The target is T cell receptor alpha variable 26-1.

Target sequence: MRLVARVTVFLTFGTIIDAKTTQPTSMDCAEGRAANLPCNHSTISGNEYVYWYRQIHSQGPQYIIHGLKNNETNEMASLIITEDRKSSTLILPHATLRDTAVYYCIVRV

Starting minibinder: DAIELFLEILEEYDEDVLPDGFESVEELREFMREAIENSDGEFVLFLFEFDDGDDHINISVLARR

All structures and binding effects described here are computed, not measured.

## Mutant 1

Q: Binder Asn58, on strand 2, touches target Cys39 and hydrogen-bonds to the backbones of Asn40 and Cys105. The binder's loop residue Arg64 rests on target Leu97. What do N58H and R64L do?

A: The modelled interface deteriorates sharply. Both positions keep their contacts, and although a hydrogen bond to target Asp28 disappears, others form elsewhere. The contacts offer no clear explanation.

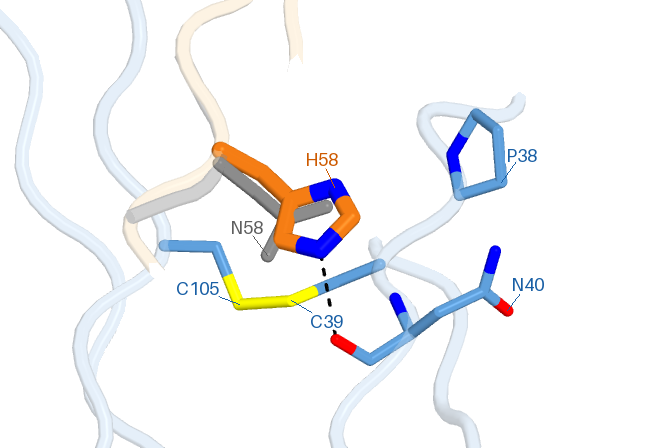
N58H near target Cys39, Asn40 and Cys105, with the old side chain gray, the new one orange and target residues blue. The close-ups each come from a single predicted structure, whose polar contacts are dashed; the text goes by what most predictions agree on, which may be fewer bonds.

## Mutant 2

Q: The binder's Ala2 (helix 1) touches target Ala101, Leu45 (strand 1) target Met27 and Leu37, and Ser60 (strand 2) target Leu37. How do A2L, L45Y and S60T fare?

A: They are predicted to be very harmful, leaving no reliable binding pose. All three add bulk, so crowding is possible, but none can be singled out.

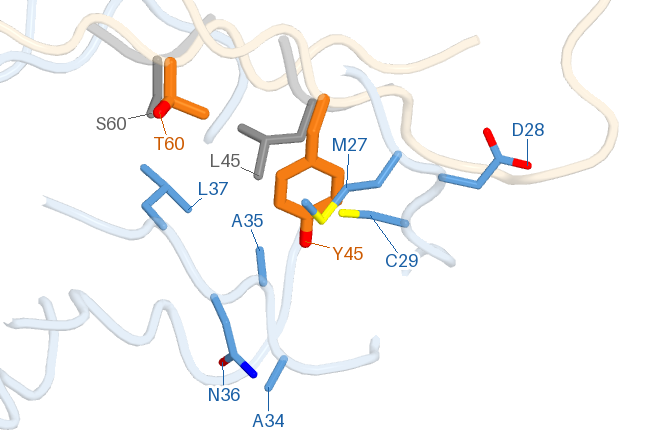
L45Y and S60T overlaid on the incumbent's pose, near target Met27 and Leu37.

## Mutant 3

Q: Binder Phe6 (helix 1) lies against target Val102, which binder Val61 (strand 2) only grazes. What follows from F6E and V61P?

A: The modelled interface deteriorates severely, with no dependable placement of the binder. Glutamate puts charge at a hydrophobic contact and proline lacks the backbone NH used in strand pairing; either could be responsible.

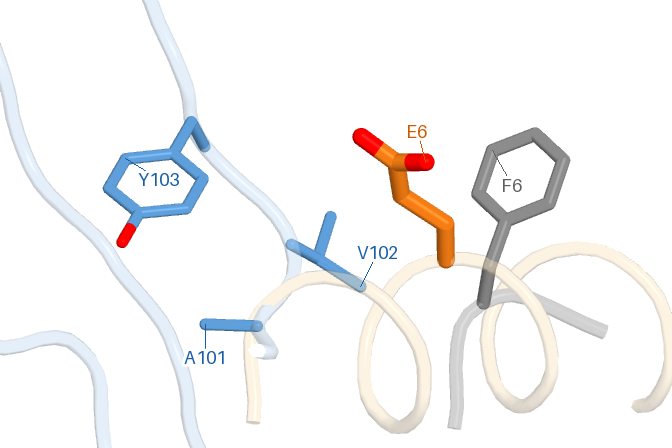
F6E overlaid on the incumbent's pose, near target Val102.

## Mutant 4

Q: The binder's loop residue Asp14 has no lasting target contact. Its Leu47 (strand 1) pairs backbones with target Thr25 and touches Met27 and Pro38. What about D14E with L47Q?

A: The pair is predicted to be helpful and enters the incumbent. Glu14 remains free, while Gln47 keeps only the contact with target Pro38. A polar side chain may suit this spot, though the contacts do not explain the gain.

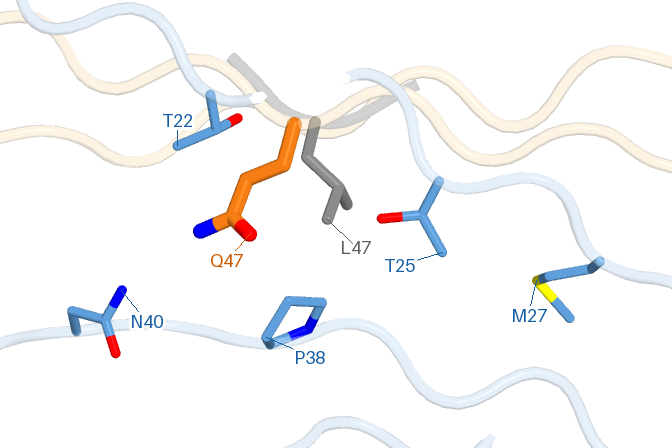
L47Q near target Thr25, Met27 and Pro38.

## Mutant 5

Q: Binder Val44 (strand 1) brushes target Thr25, Ser26 and Met27, while Asp55, in a binder loop, has no regular partner. What do V44M and D55N bring?

A: They are predicted to be harmless, and the incumbent stays. Met44 merely skims target Ser26 and Asn55 stays unengaged, suggesting that both positions are peripheral.

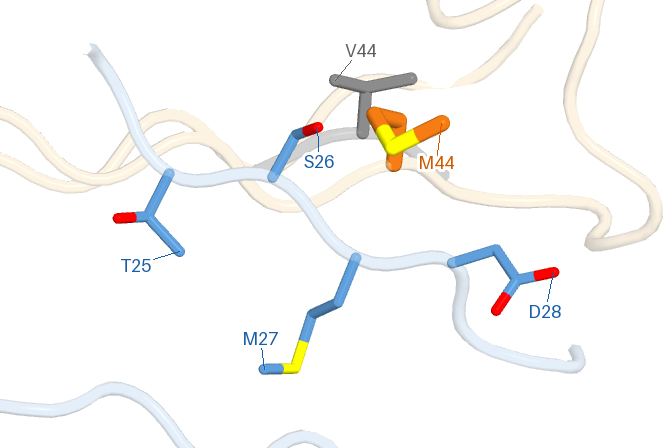
V44M near target Thr25, Ser26 and Met27.

## Mutant 6

Q: Binder Phe31 (helix 2) meets target Pro24, and binder Leu45 sits against target Met27 and Leu37. How does the interface respond to F31M and L45F?

A: In the model it deteriorates greatly. Met31 still meets target Pro24. Phe45 adds target Pro38 and switches its backbone pairing from Thr25 to Met27, while binder Ser60 loses target Leu37. A ring at 45 may crowd its neighbours, consistent with mutant 2, though neither mutant isolates it.

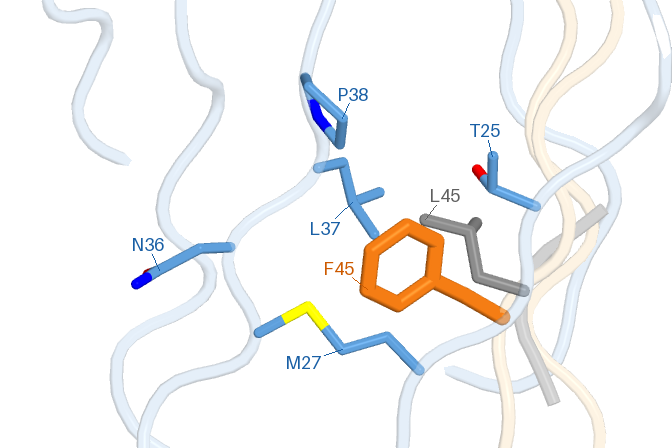
L45F near target Met27, Leu37 and Pro38.

## Mutant 7

Q: Binder Phe50 (strand 1) has no stable target contact in the incumbent. Binder Leu62 (strand 2) touches target Asp99 and Tyr103 and pairs backbones with Ala101. What is the effect of F50Y and L62I?

A: The prediction is harmful. Tyr50 reaches target Thr21, while Ile62 trades target Asp99 for Leu37 and Thr100. Isoleucine's branch near the backbone may fit poorly, or the added hydroxyl at 50 may be the cost.

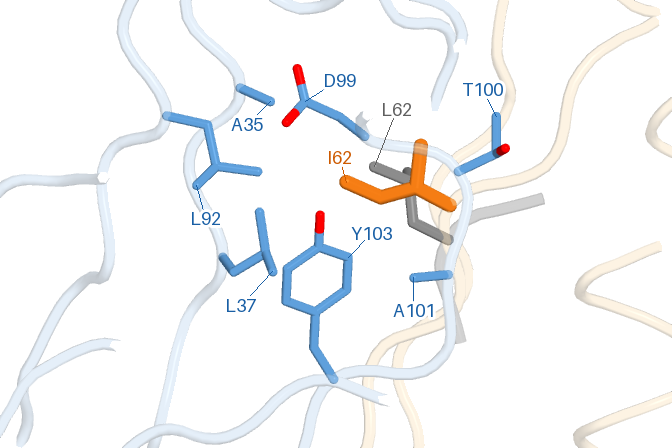
L62I near target Leu37, Asp99, Thr100 and Tyr103.

## Mutant 8

Q: Binder Leu5 (helix 1) nestles against target Gln55, Ile56, His57 and Val102. On binder strand 1, Glu49 hydrogen-bonds to target Asn40 and Phe50 is unengaged. What happens with L5F, E49D and F50L?

A: The modelled interface deteriorates. Phe5 keeps the same partners and Leu50 touches target Thr21, but Asp49 loses the bond to target Asn40. Aspartate may be too short, although the other mutations could contribute.

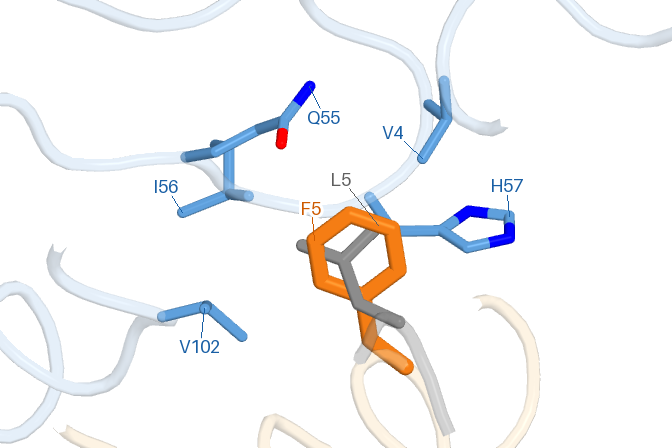
L5F near target Gln55, Ile56, His57 and Val102.

## Mutant 9

Q: The binder's loop residue Tyr13 touches target Leu11, Phe13 and Gly14, hydrogen-bonding to the Phe13 backbone. Binder Arg64 contacts target Leu97. How do Y13L and R64Q compare?

A: They are predicted to be harmless and are not kept. Leu13 moves to target Ile16, binder Ile57 picks up target Phe13, and Gln64 retains target Leu97. Neither the ring nor the charge seems essential.

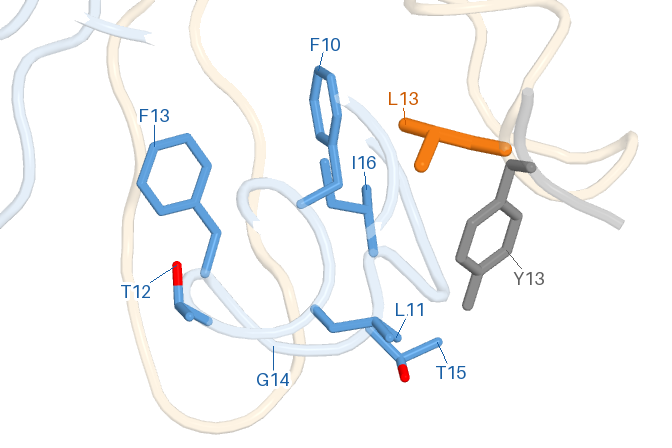
Y13L near target Leu11, Phe13 and Ile16.

## Mutant 10

Q: Binder Ala2 touches target Ala101, and binder Asp55 has no consistent contact. What comes of A2P and D55E?

A: The modelled interface is essentially unchanged, so the incumbent stands. Pro2 adds target Thr100 and Glu55 remains free. Proline is often tolerated at the start of a helix, which may explain its fit.

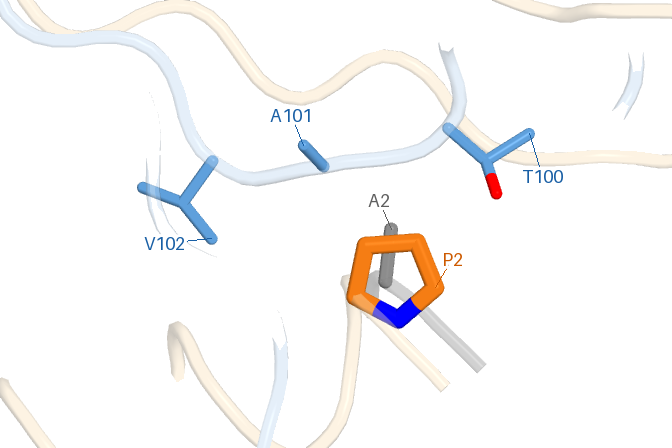
A2P near target Thr100 and Ala101.

## Mutant 11

Q: The binder's loop residue Glu42 hydrogen-bonds to the backbone of target Glu31, and binder Leu62 lies against target Asp99 and Tyr103. What do E42G and L62M do?

A: This pair is predicted to be harmless and is left behind. The pose shifts, Gly42 loses contact, and Met62 adds target Leu92 and Thr100. Flexible methionine may adapt to this site, though opposing effects could be cancelling.

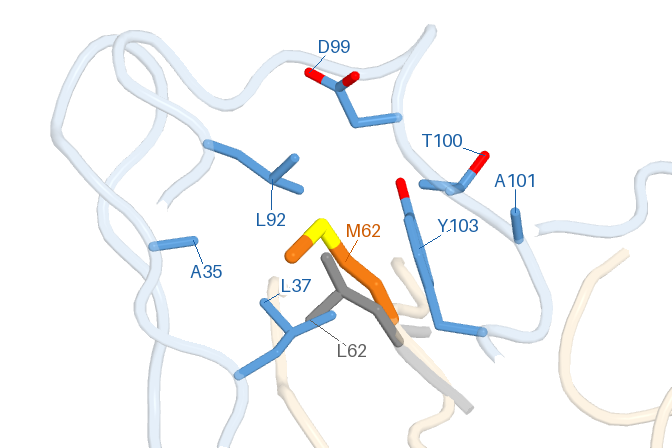
L62M near target Leu92, Asp99, Thr100 and Tyr103.

## Mutant 12

Q: Binder Asp20 (loop) just grazes target Thr21, as binder Ala63 (strand 2) does target Thr100. What is the verdict on D20L and A63L?

A: The modelled interface deteriorates drastically, and no credible pose emerges. Such faint original contacts explain little; the leucines might disturb the binder's own fold.

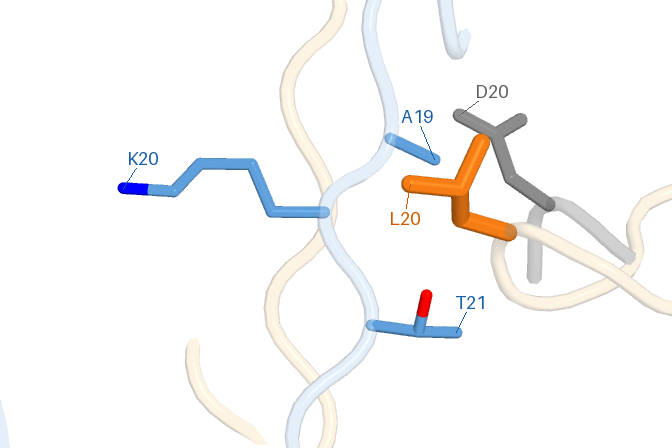
D20L overlaid on the incumbent's pose, near target Lys20 and Thr21.

## Mutant 13

Q: Binder Glu42 bonds to the backbone of target Glu31. Binder Ser60 touches target Leu37 and pairs backbones with Tyr103. How do E42N and S60L fare?

A: The modelled interface improves, and this mutant becomes the incumbent. Asn42 rests on target Cys29, while Leu60 keeps its position's contacts and adds target Pro38 and Trp52. Leucine plausibly fills hydrophobic space that serine left empty, though removing a negative charge near target Glu31 may also help.

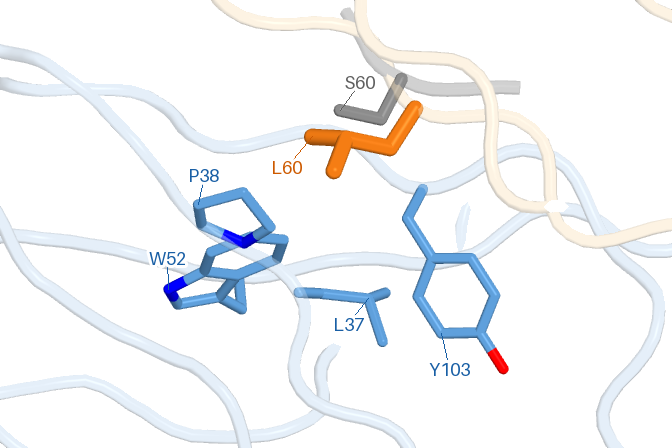
S60L near target Leu37, Pro38, Trp52 and Tyr103.

## Mutant 14

Q: Binder Ala2 touches target Ala101, while Ala35 and Ile36 on binder helix 2 make no persistent target contact. What follows from A2P, A35R and I36V?

A: Together they are predicted to be helpful, and all join the incumbent. Pro2 adds target Thr100 and Val36 stays unengaged. Arg35 hydrogen-bonds to target Ser26 and forms a salt bridge with Asp28, which binder Asn42 now also bonds to. Since mutant 10 gains nothing with A2P, Arg35 is the likeliest contributor, though it is not tested alone.

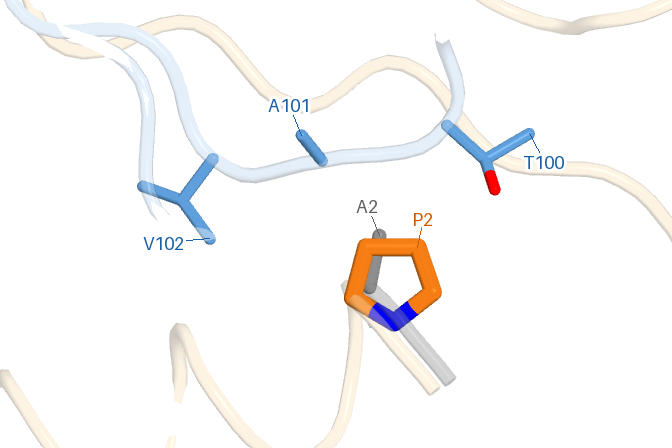
A2P near target Thr100, Ala101 and Val102.

## Mutant 15

Q: Binder Asp20 now touches target Thr22. Binder Phe43 (strand 1) lies among target Cys29, Glu31, Ala95, Thr96, Leu97 and Thr100. What do D20E and F43Y change?

A: The modelled interface holds level, and the incumbent remains. Glu20 adds a backbone hydrogen bond to target Thr21. Tyr43 keeps the ring's contacts and bonds to target Glu31 and Leu97, but binder Arg64 loses target Leu97. The new bonds may only repay the cost of shedding water.

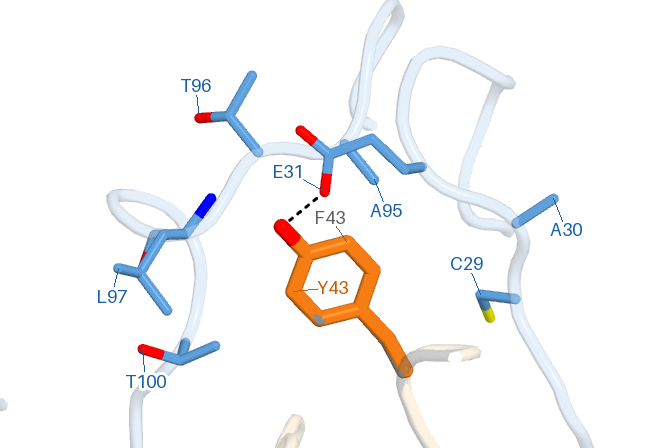
F43Y near target Cys29, Glu31, Leu97 and Thr100.

## Mutant 16

Q: Binder Ile9 (helix 1) skims target Gln55, Val102 and Tyr104, and binder Tyr13 now touches target Val9. What about I9L and Y13H?

A: They are predicted to be harmless and are not adopted. Leu9 settles on target Tyr104 and His13 on target Phe13, while contacts with target Ile16 and Thr22 vanish. Gains and losses may balance.

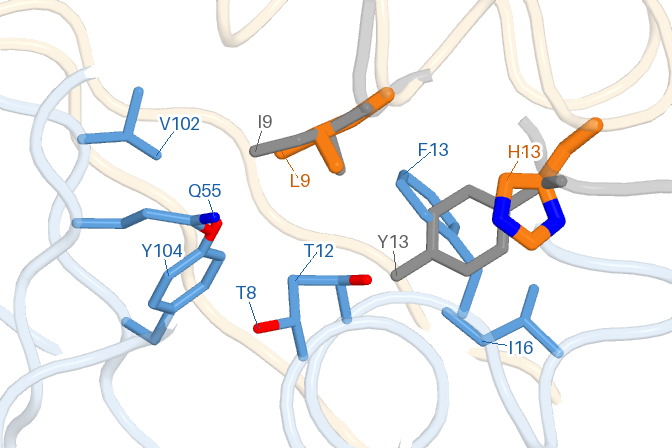
I9L and Y13H near target Phe13, Val102 and Tyr104.

## What the predictions favor

The best design is mutant 14, which carries A2P, D14E, A35R, I36V, E42N, L47Q and S60L. Its confidently modelled interface is far better than the starting one.

Final sequence: DPIELFLEILEEYEEDVLPDGFESVEELREFMRERVENSDGNFVLFQFEFDDGDDHINILVLARR

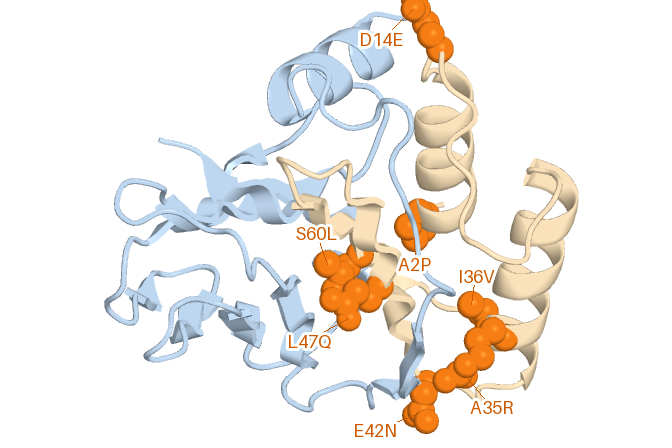
The final complex, with the target pale blue, the binder pale orange and side chains that differ from the start as orange spheres.

The predictions favor a binder whose two strands pair with the target's backbone: binder positions 43, 45 and 47 with target Cys29, Met27 and Thr25, and positions 58, 60 and 62 with target Cys105, Tyr103 and Ala101.

On that frame, they favor an aromatic ring at binder position 43, leucine at 45 and 60 around target Leu37, and leucine or methionine at 62. Binder Leu5 covers the patch at target Ile56 and Val102. Among polar binder residues, they favor Arg35 and Asn42 beside target Asp28, Gln47 beside target Pro38, and Glu49 and Asn58 beside target Asn40. Binder positions 13, 44 and 55 appear tolerant.

The mutations to be wary of include rings at 45, histidine at 58, a shorter acid at 49, replacements for Phe50, isoleucine at 62, charge at 6, proline within strand 2, and leucine at 20 or 63. Each appears only alongside other mutations, so these cautions remain inferences.